The target is a DUF5615 family PIN-like protein from Thermomicrobium sp.

Target sequence: MQRTAGSPHVLAFLRDESAPKPLADWLERRGHRVVSLTELLPPGSPDDAVVAVAAREALIVLTCDQHFRDRQRHQHVAFLVLDIRPPQELIAIMERVVELIEAHSSWCQRNDHPFRATLTRNKYTVCR

Starting nanobody binder, numbered sequentially along the chain: EVQLVESGGGLVQAGGSLRLSCVASGITLGTDGNAWYRQPPGNERDWVATIIPTSPIYADSVKGRFTVSRDNAKNTLYLQMNSLEPEDTATYYCWDSKANIWGQGTLVTVSS

Co-folded model of the target and the binder:
């Protein structure tokens, strides 16, 4: 995959165990950063610890927890919530929308807004 | 042998202060994350603070009262606890991400 000159926006994710490793590996090969949750917090850490760490380190929580959006809608936390799917399907969907995700993240950074989105049923949705 | 040993717990009056220490041996602290957790009597272990590697992050319940820090020369993680309340009564544990280990804990009792 070829990157265009003058727009190399690097995303940084905090991956929990629900987000598949092959997807994390794919994101890293594309030049994005993916941090495993256990590098920063003990296993089983509560959501408020995860949210606080993600915010401080400017990481986007990458999770398949379908209720994460609702639990955290009033918190200042960045997230990308995925469907539970075979990893190959998630990668194929991601390939179709990754440039949109990158542009959306760049806009959030410039405007000091948390990145918040879902990728479900082949639909990328920006969340507030 | 890789080990974390907490100390500095004890009985203190509400409004008082304590400084907890966590001394590491067999590993060097601070290359990854370090954390303080506490377990109130009869309850689950609860997050207090994390330091990554130099940036402290606190649970809302302790923000402004507790300070986490690390002394590289002593290979020691600290928790300075001020304005203690009875609700802070718990066994306090330190954690290291590199070795994924916990200390044995030190008991803090805050009397009203």
């Amino acid at each position: 995959m070829q990157r265009t000159a003058g727009s190399p926006h690097v995303l940084a994710f905090l991956r929990d165990e629900s987000a598949p490793k092959p997807l994390a590996d794919w994101l890293e090969r594309r030049g994005h950063r993916v941090v495993s949750l256990t590098e920063l917090l003990p296993p089983g850490s509560p959501d408020d610890a995860v949210v606080a760490v993600a915010a401080r380190e400017a990481l986007i929580v990458l999770t398949c927890d379908q209720h994460f959006r609702d639990r955290q809608r009033h918190q200042h936390v960045a997230f990308l919530v995925l469907d539970i799917r075979p990893p190959q399907e998630l990668i194929a969907i991601m390939e179709r929308v990754v440039e949109l995700i990158e542009a959306h993240s760049s806009w959030c950074q410039r405007n000091d807004h948390p990145f918040r989105a879902t990728l479900t049923r082949n639909k990328y949705t920006v969340c507030r | 042998e890789v080990q974390l040993v907490e100390s500095g717990g004890g009985l203190v009056q509400a409004g008082g202060s304590l400084r907890l220490s966590c001394v590491a041996s067999g590993i060097t602290l601070g290359t990854d994350g370090n954390a303080w957790y506490r377990q109130p009597p009869g309850n689950e272990r609860d997050w207090v603070a994390t330091i990554i590697p130099t940036s402290p992050i606190y649970a809302d319940s302790v923000k402004g009262r507790f300070t986490v820090s690390r002394d590289n020369a002593k290979n020691t993680l600290y928790l300075q606890m001020n304005s203690l309340e009875p609700e802070d009564t718990a066994t306090y544990y330190c954690w290291d991400s590199k070795a994924n280990i916990w200390g044995q804990g030190t008991l803090v009792t805050v009397s009203s």

All structures here are modelled, so every effect on binding is a prediction rather than a measurement.

Problem 1. The binder's Thr50, in CDR2, rests against target Leu41, while Asn100, in CDR3, grazes target Pro43. Does predicted binding drop after Thr50→Lys and Asn100→Gly?

Solution. Yes, steeply, and no reliable binding pose emerges. A long, charged lysine probably suits the hydrophobic Leu41 poorly, but this trial cannot separate the two substitutions. The starting design stays.

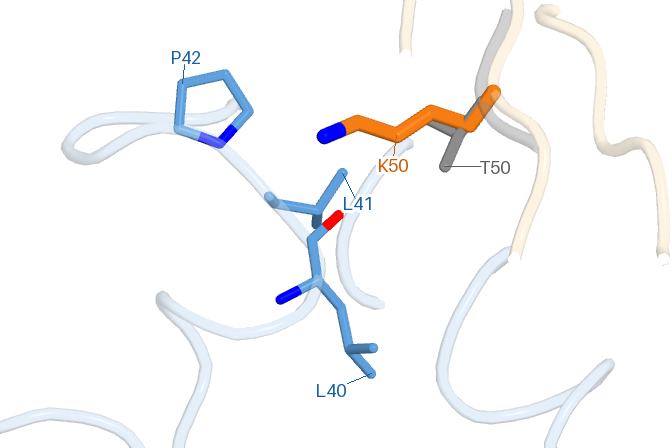
Thr50→Lys laid onto the earlier pose near target Leu40, Leu41 and Pro42, with the old side chain gray, the new one orange and target residues blue. Here and below, any dashes link polar atoms that lie close in one sampled model; only those that persist from model to model count as bonds in the text.

Problem 2. Binder Ile57, in CDR2, packs against Ala52, Val53 and Arg56 on a target helix. Is any benefit predicted from Ile57→Glu?

Solution. None; it is a severe liability, leaving no dependable pose. Although glutamate could pair with Arg56, placing a charge against Ala52 and Val53 likely costs more. Ile57 stays.

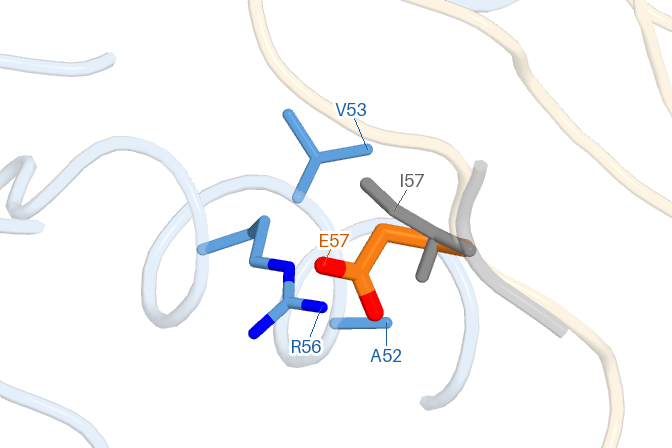
Ile57→Glu beside target Ala52, Val53 and Arg56.

Problem 3. Binder Thr28, in CDR1, makes no lasting contact. How does Thr28→Ile alter recognition of the target?

Solution. Predicted recognition is essentially unchanged. Isoleucine also stays clear of the target, so its hydrophobic surface presumably has nothing to cover. Thr28 is kept.

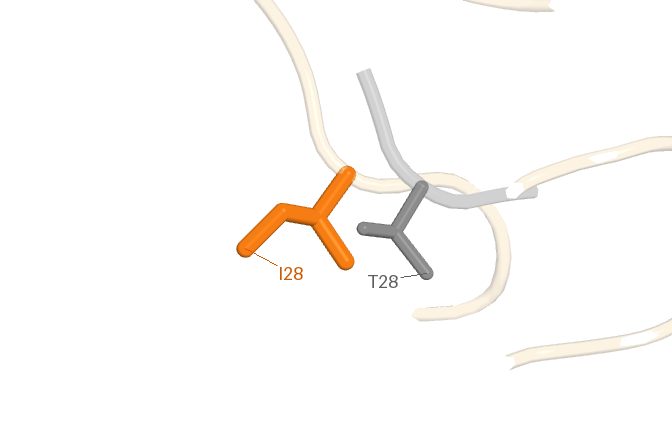
Thr28→Ile, with no target residue close enough to draw.

Problem 4. Binder Ile57 still lies against target Ala52, Val53 and Arg56. Which way does predicted affinity move with Ile57→Thr?

Solution. Sharply downward, with no convincing pose. Threonine branches like isoleucine but is smaller and carries a hydroxyl, which may be unwelcome on this largely nonpolar patch. The substitution is dropped.

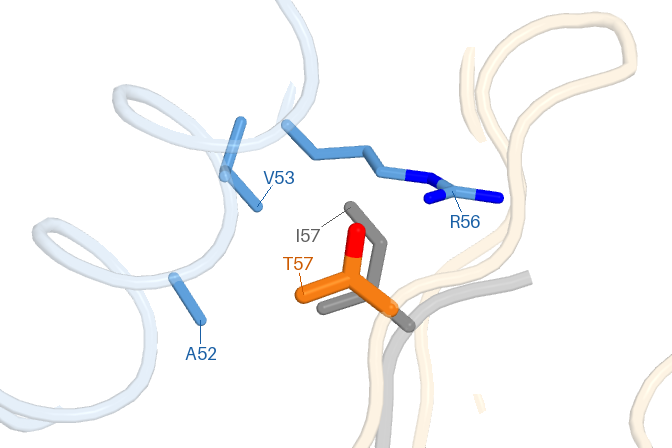
Ile57→Thr beside target Ala52, Val53 and Arg56.

Problem 5. Binder Ile52, in CDR2, touches target Leu40, Val53 and Glu57. Does modelled binding survive Ile52→Met intact?

Solution. No, it weakens greatly, and the binder cannot be placed reliably. Both residues are hydrophobic, which suggests that this site prefers a compact, branched shape to a long, flexible one. Ile52 stays.

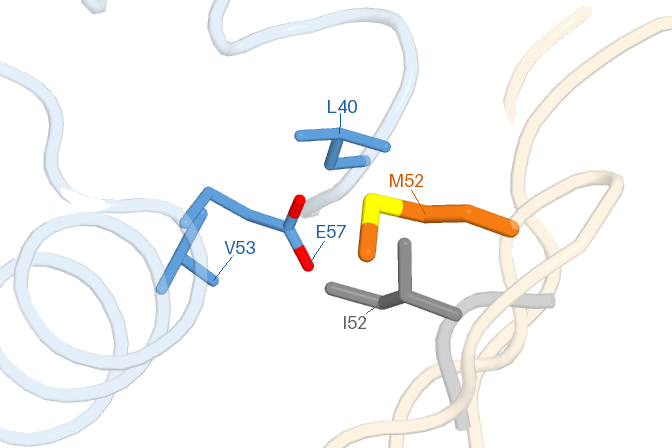
Ile52→Met near target Leu40, Val53 and Glu57.

Problem 6. The next trial returns to binder Ile57 and its contacts with target Ala52, Val53 and Arg56. Does predicted binding fall after Ile57→Val?

Solution. No, it rises instead. Valine keeps all three contacts with one carbon fewer, perhaps fitting more easily while remaining nonpolar. This becomes the best design so far.

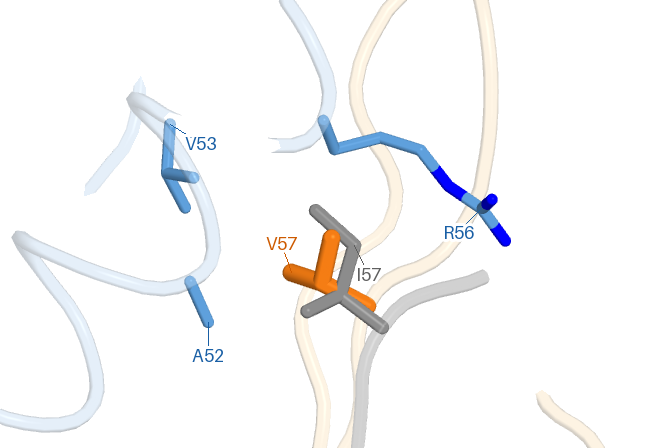
Ile57→Val beside target Ala52, Val53 and Arg56.

Problem 7. In the binder's CDR1, Thr31 has no stable contact, and Asp32 sits near target Glu39. Is there any benefit from Thr31→Gly with Asp32→Asn?

Solution. Yes, a predicted benefit. Gly31 stays off the target, and neutral Asn32 just brushes Glu39. Relief of repulsion between two negative charges is a plausible reason, though glycine could also help by reshaping the loop. Both are carried forward.

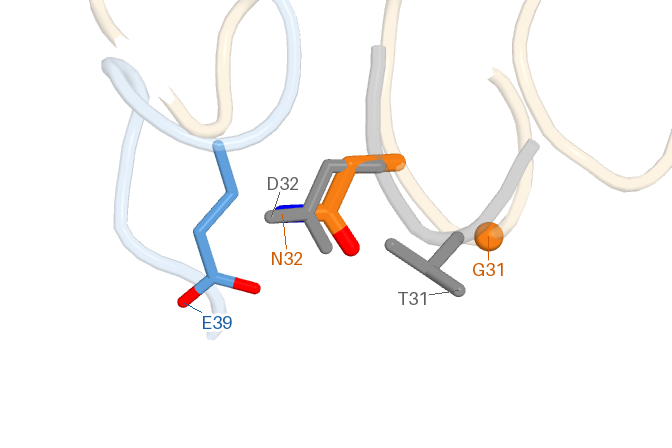
Asp32→Asn and Thr31→Gly, with target Glu39.

Problem 8. Binder Ala35, in CDR1, has no consistent target contact. How does Ala35→Gln alter recognition?

Solution. Modelled recognition becomes far worse, with no trustworthy pose. The position lies near target Leu40, Leu41 and Pro42, so a larger polar side chain may crowd the hydrophobic packing there. Ala35 stays.

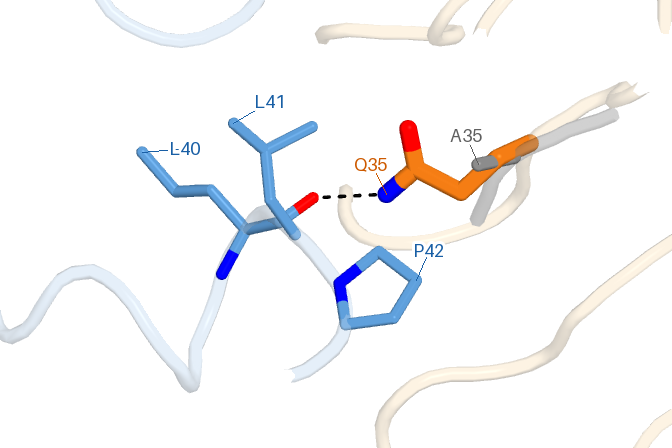
Ala35→Gln near target Leu40, Leu41 and Pro42.

Problem 9. Binder Gly30, also in CDR1, makes no steady contact with the target. Which way does predicted affinity move with Gly30→Glu?

Solution. Upward. Glu30 makes no steady contact either, but the interface shifts. Binder Pro53 now packs against target Glu57, while binder Thr54 meets Arg56 and forms a backbone hydrogen bond to Glu57. Binder Gly33 loses its backbone hydrogen bond with target Glu39, and binder Thr50 and Ser55 stop packing against Val53 and Arg56, respectively. The effect appears indirect, and Glu30 joins the best design so far.

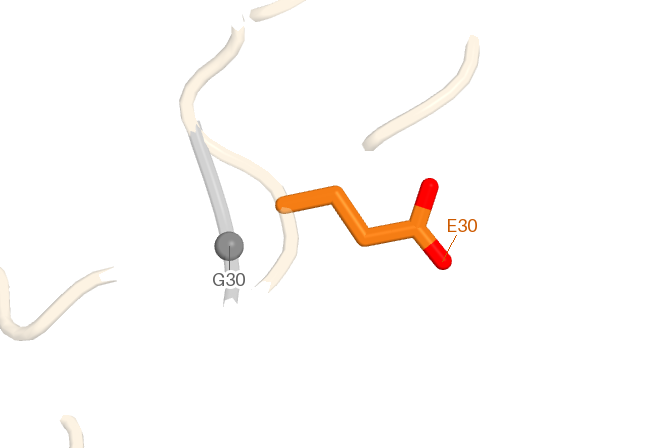
Gly30→Glu, with no target residue near enough to show.

Problem 10. Binder Pro53, in CDR2, leans on target Glu57. Does predicted binding survive Pro53→Tyr intact?

Solution. No, it weakens. Tyrosine finds no stable contact, binder Ile52 and Thr54 lose their packing on target Arg56, and Thr54 loses its backbone hydrogen bond to Glu57. Binder Ser55 and Val57 gain contacts with Arg56 and Val53, respectively, apparently without compensating. Proline probably holds the loop in shape, and it stays.

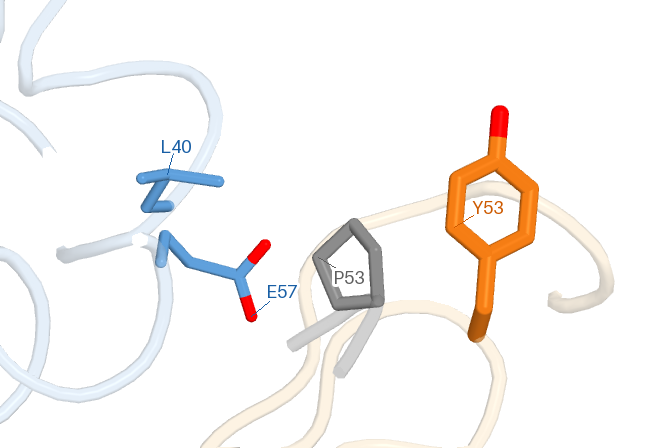
Pro53→Tyr near target Leu40 and Glu57.

Problem 11. Binder Val57 now packs against target Ala52 and Arg56. Does predicted binding drop after Val57→Thr?

Solution. Yes, considerably. Threonine touches the same residues, and binder Thr50 gains target Val53, but binder Ile52 and Thr54 lose Arg56, and Pro53 loses Glu57. Since threonine and valine are nearly the same size, polarity is the likely cause, consistent with trial 4. Val57 is retained.

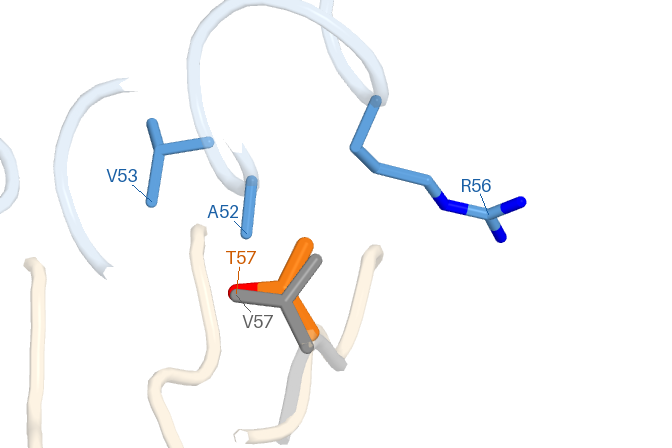
Val57→Thr beside target Ala52, Val53 and Arg56.

Problem 12. Binder Thr50 rests against target Leu41. Is there any benefit from Thr50→Ile?

Solution. Yes, binding is predicted to strengthen. Isoleucine reaches both Leu41 and Val53, plausibly filling the hydrophobic space between them. Elsewhere, binder Trp47 gains a hydrogen bond to target Asp48, and binder Asn100 settles against Pro43. Ile50 is carried forward.

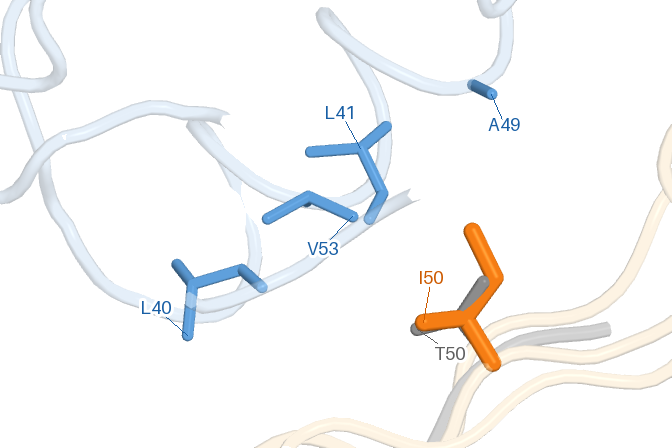
Thr50→Ile among target Leu40, Leu41, Ala49 and Val53.

Problem 13. Binder Ile50 spans target Leu41 and Val53. How does Ile50→Tyr alter recognition?

Solution. Predicted recognition worsens greatly, even though tyrosine keeps those contacts and adds target Pro42 and Ala49. The ring may be too bulky, or its hydroxyl poorly accommodated; touching more residues need not mean fitting better. Ile50 stays.

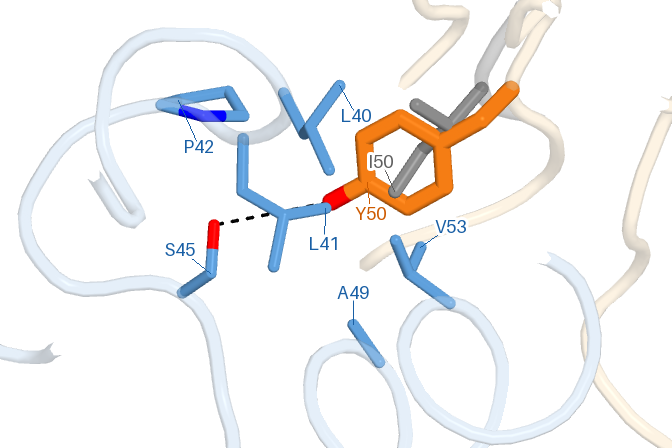
Ile50→Tyr among target Leu41, Pro42, Ala49 and Val53.

Problem 14. Binder Ile52 now touches target Leu40, Val53, Arg56 and Glu57. Which way does predicted affinity move with Ile52→Val?

Solution. It stays about level. Valine preserves the same contacts, supporting the idea that compact branching matters here. The best design so far keeps Ile52.

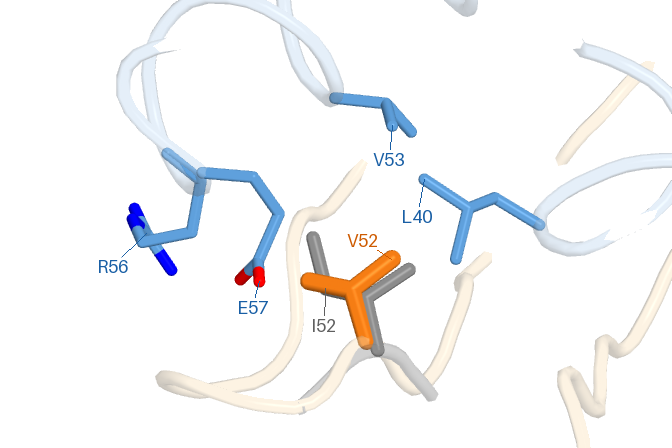
Ile52→Val near target Leu40, Val53, Arg56 and Glu57.

Problem 15. Binder Ile50 packs against target Leu41 and Val53, and its CDR2 neighbour Pro56 hydrogen-bonds through its backbone to target Arg56. Does modelled binding survive Ile50→Thr with Pro56→Leu?

Solution. No, it weakens badly. Thr50 reaches only Leu41, and Leu56 merely skims Arg56. Binder Trp47 loses its bond to target Asp48, and binder Ile52 loses Val53 and Arg56. In exchange, binder Ser55 packs against Arg56 and hydrogen-bonds to target Glu57, and Val57 regains Val53. Trial 12 suggests that reverting position 50 explains some of the loss, but leucine's share is unknown. Neither is kept.

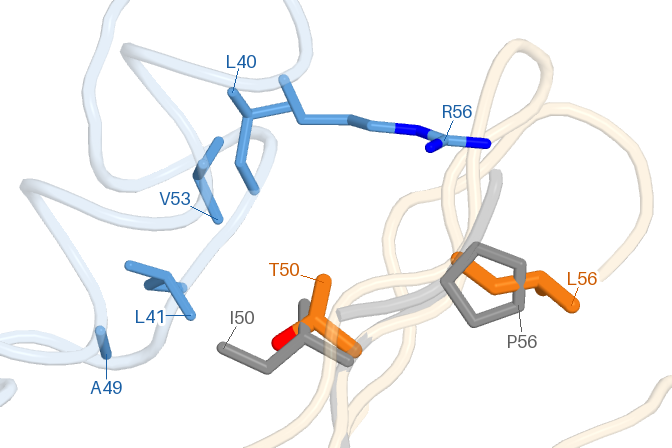
Ile50→Thr and Pro56→Leu, with target Leu41, Val53 and Arg56.

Problem 16. Binder Trp95, in CDR3, covers target Leu40, Leu41 and Pro42. Does predicted binding fall after Trp95→Leu?

Solution. Yes, drastically, and no credible pose remains. Leucine is hydrophobic but probably cannot replace the broad ring spanning these residues. Trp95 stays.

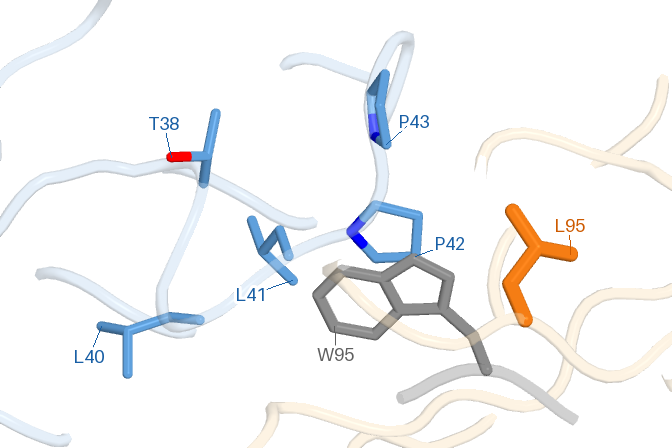
Trp95→Leu near target Leu40, Leu41 and Pro42.

Problem 17. Binder Ser55, in CDR2, hydrogen-bonds to target Arg56 through both backbone and side chain. Is any benefit predicted from Ser55→Thr?

Solution. None; it is a liability. Threonine packs against Arg56 without those bonds. Binder Ile52 and Thr54 also lose their packing on Arg56, and Pro53 loses target Glu57. The added methyl may disturb the loop's close fit, so Ser55 stays.

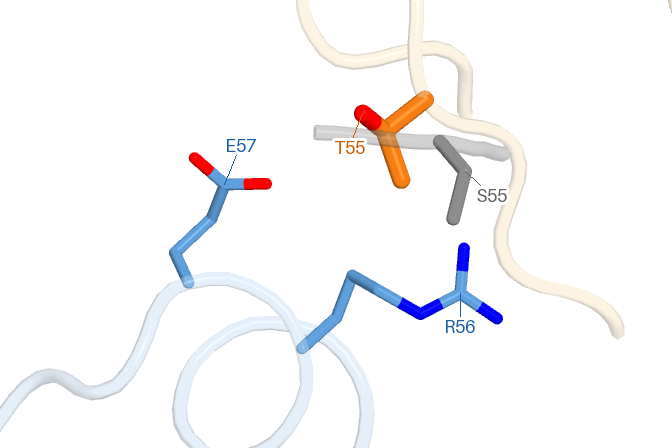
Ser55→Thr beside target Arg56 and Glu57.

The best design overall comes from trial 12 and combines Gly30→Glu, Thr31→Gly, Asp32→Asn, Thr50→Ile and Ile57→Val. It is predicted to bind far better than the starting design, with a confidently modelled interface.

Final sequence: EVQLVESGGGLVQAGGSLRLSCVASGITLEGNGNAWYRQPPGNERDWVAIIIPTSPVYADSVKGRFTVSRDNAKNTLYLQMNSLEPEDTATYYCWDSKANIWGQGTLVTVSS

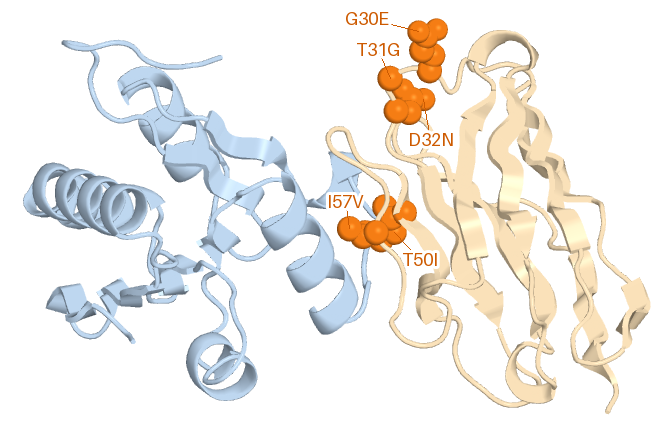
The final complex, with the target pale blue, the binder pale orange and side chains that differ from the start as orange spheres.

The predictions favor a close hydrophobic fit over the target's Leu40, Leu41 and Pro42 and its helical Ala52 and Val53. On the binder, that means a broad tryptophan at 95 and compact, branched, nonpolar side chains in CDR2: isoleucine at 50, isoleucine or valine at 52, and valine at 57. Framework Tyr37, Trp47 and Trp102 and CDR3 Ser97 also make contacts, though no trial tests them.

Against target Arg56 and Glu57, the models favor keeping binder Pro53 and a small, hydrogen-bonding Ser55, with Thr54 and Pro56 adding backbone hydrogen bonds. In CDR1 they favor a small Ala35, the Gly31 and Asn32 pair that removes a negative charge near target Glu39, and Glu30, which seems to act indirectly. They argue against polar or charged residues at binder position 57, tyrosine at 50 or 53, methionine at 52, threonine at 55, glutamine at 35 and shrinking Trp95 to leucine.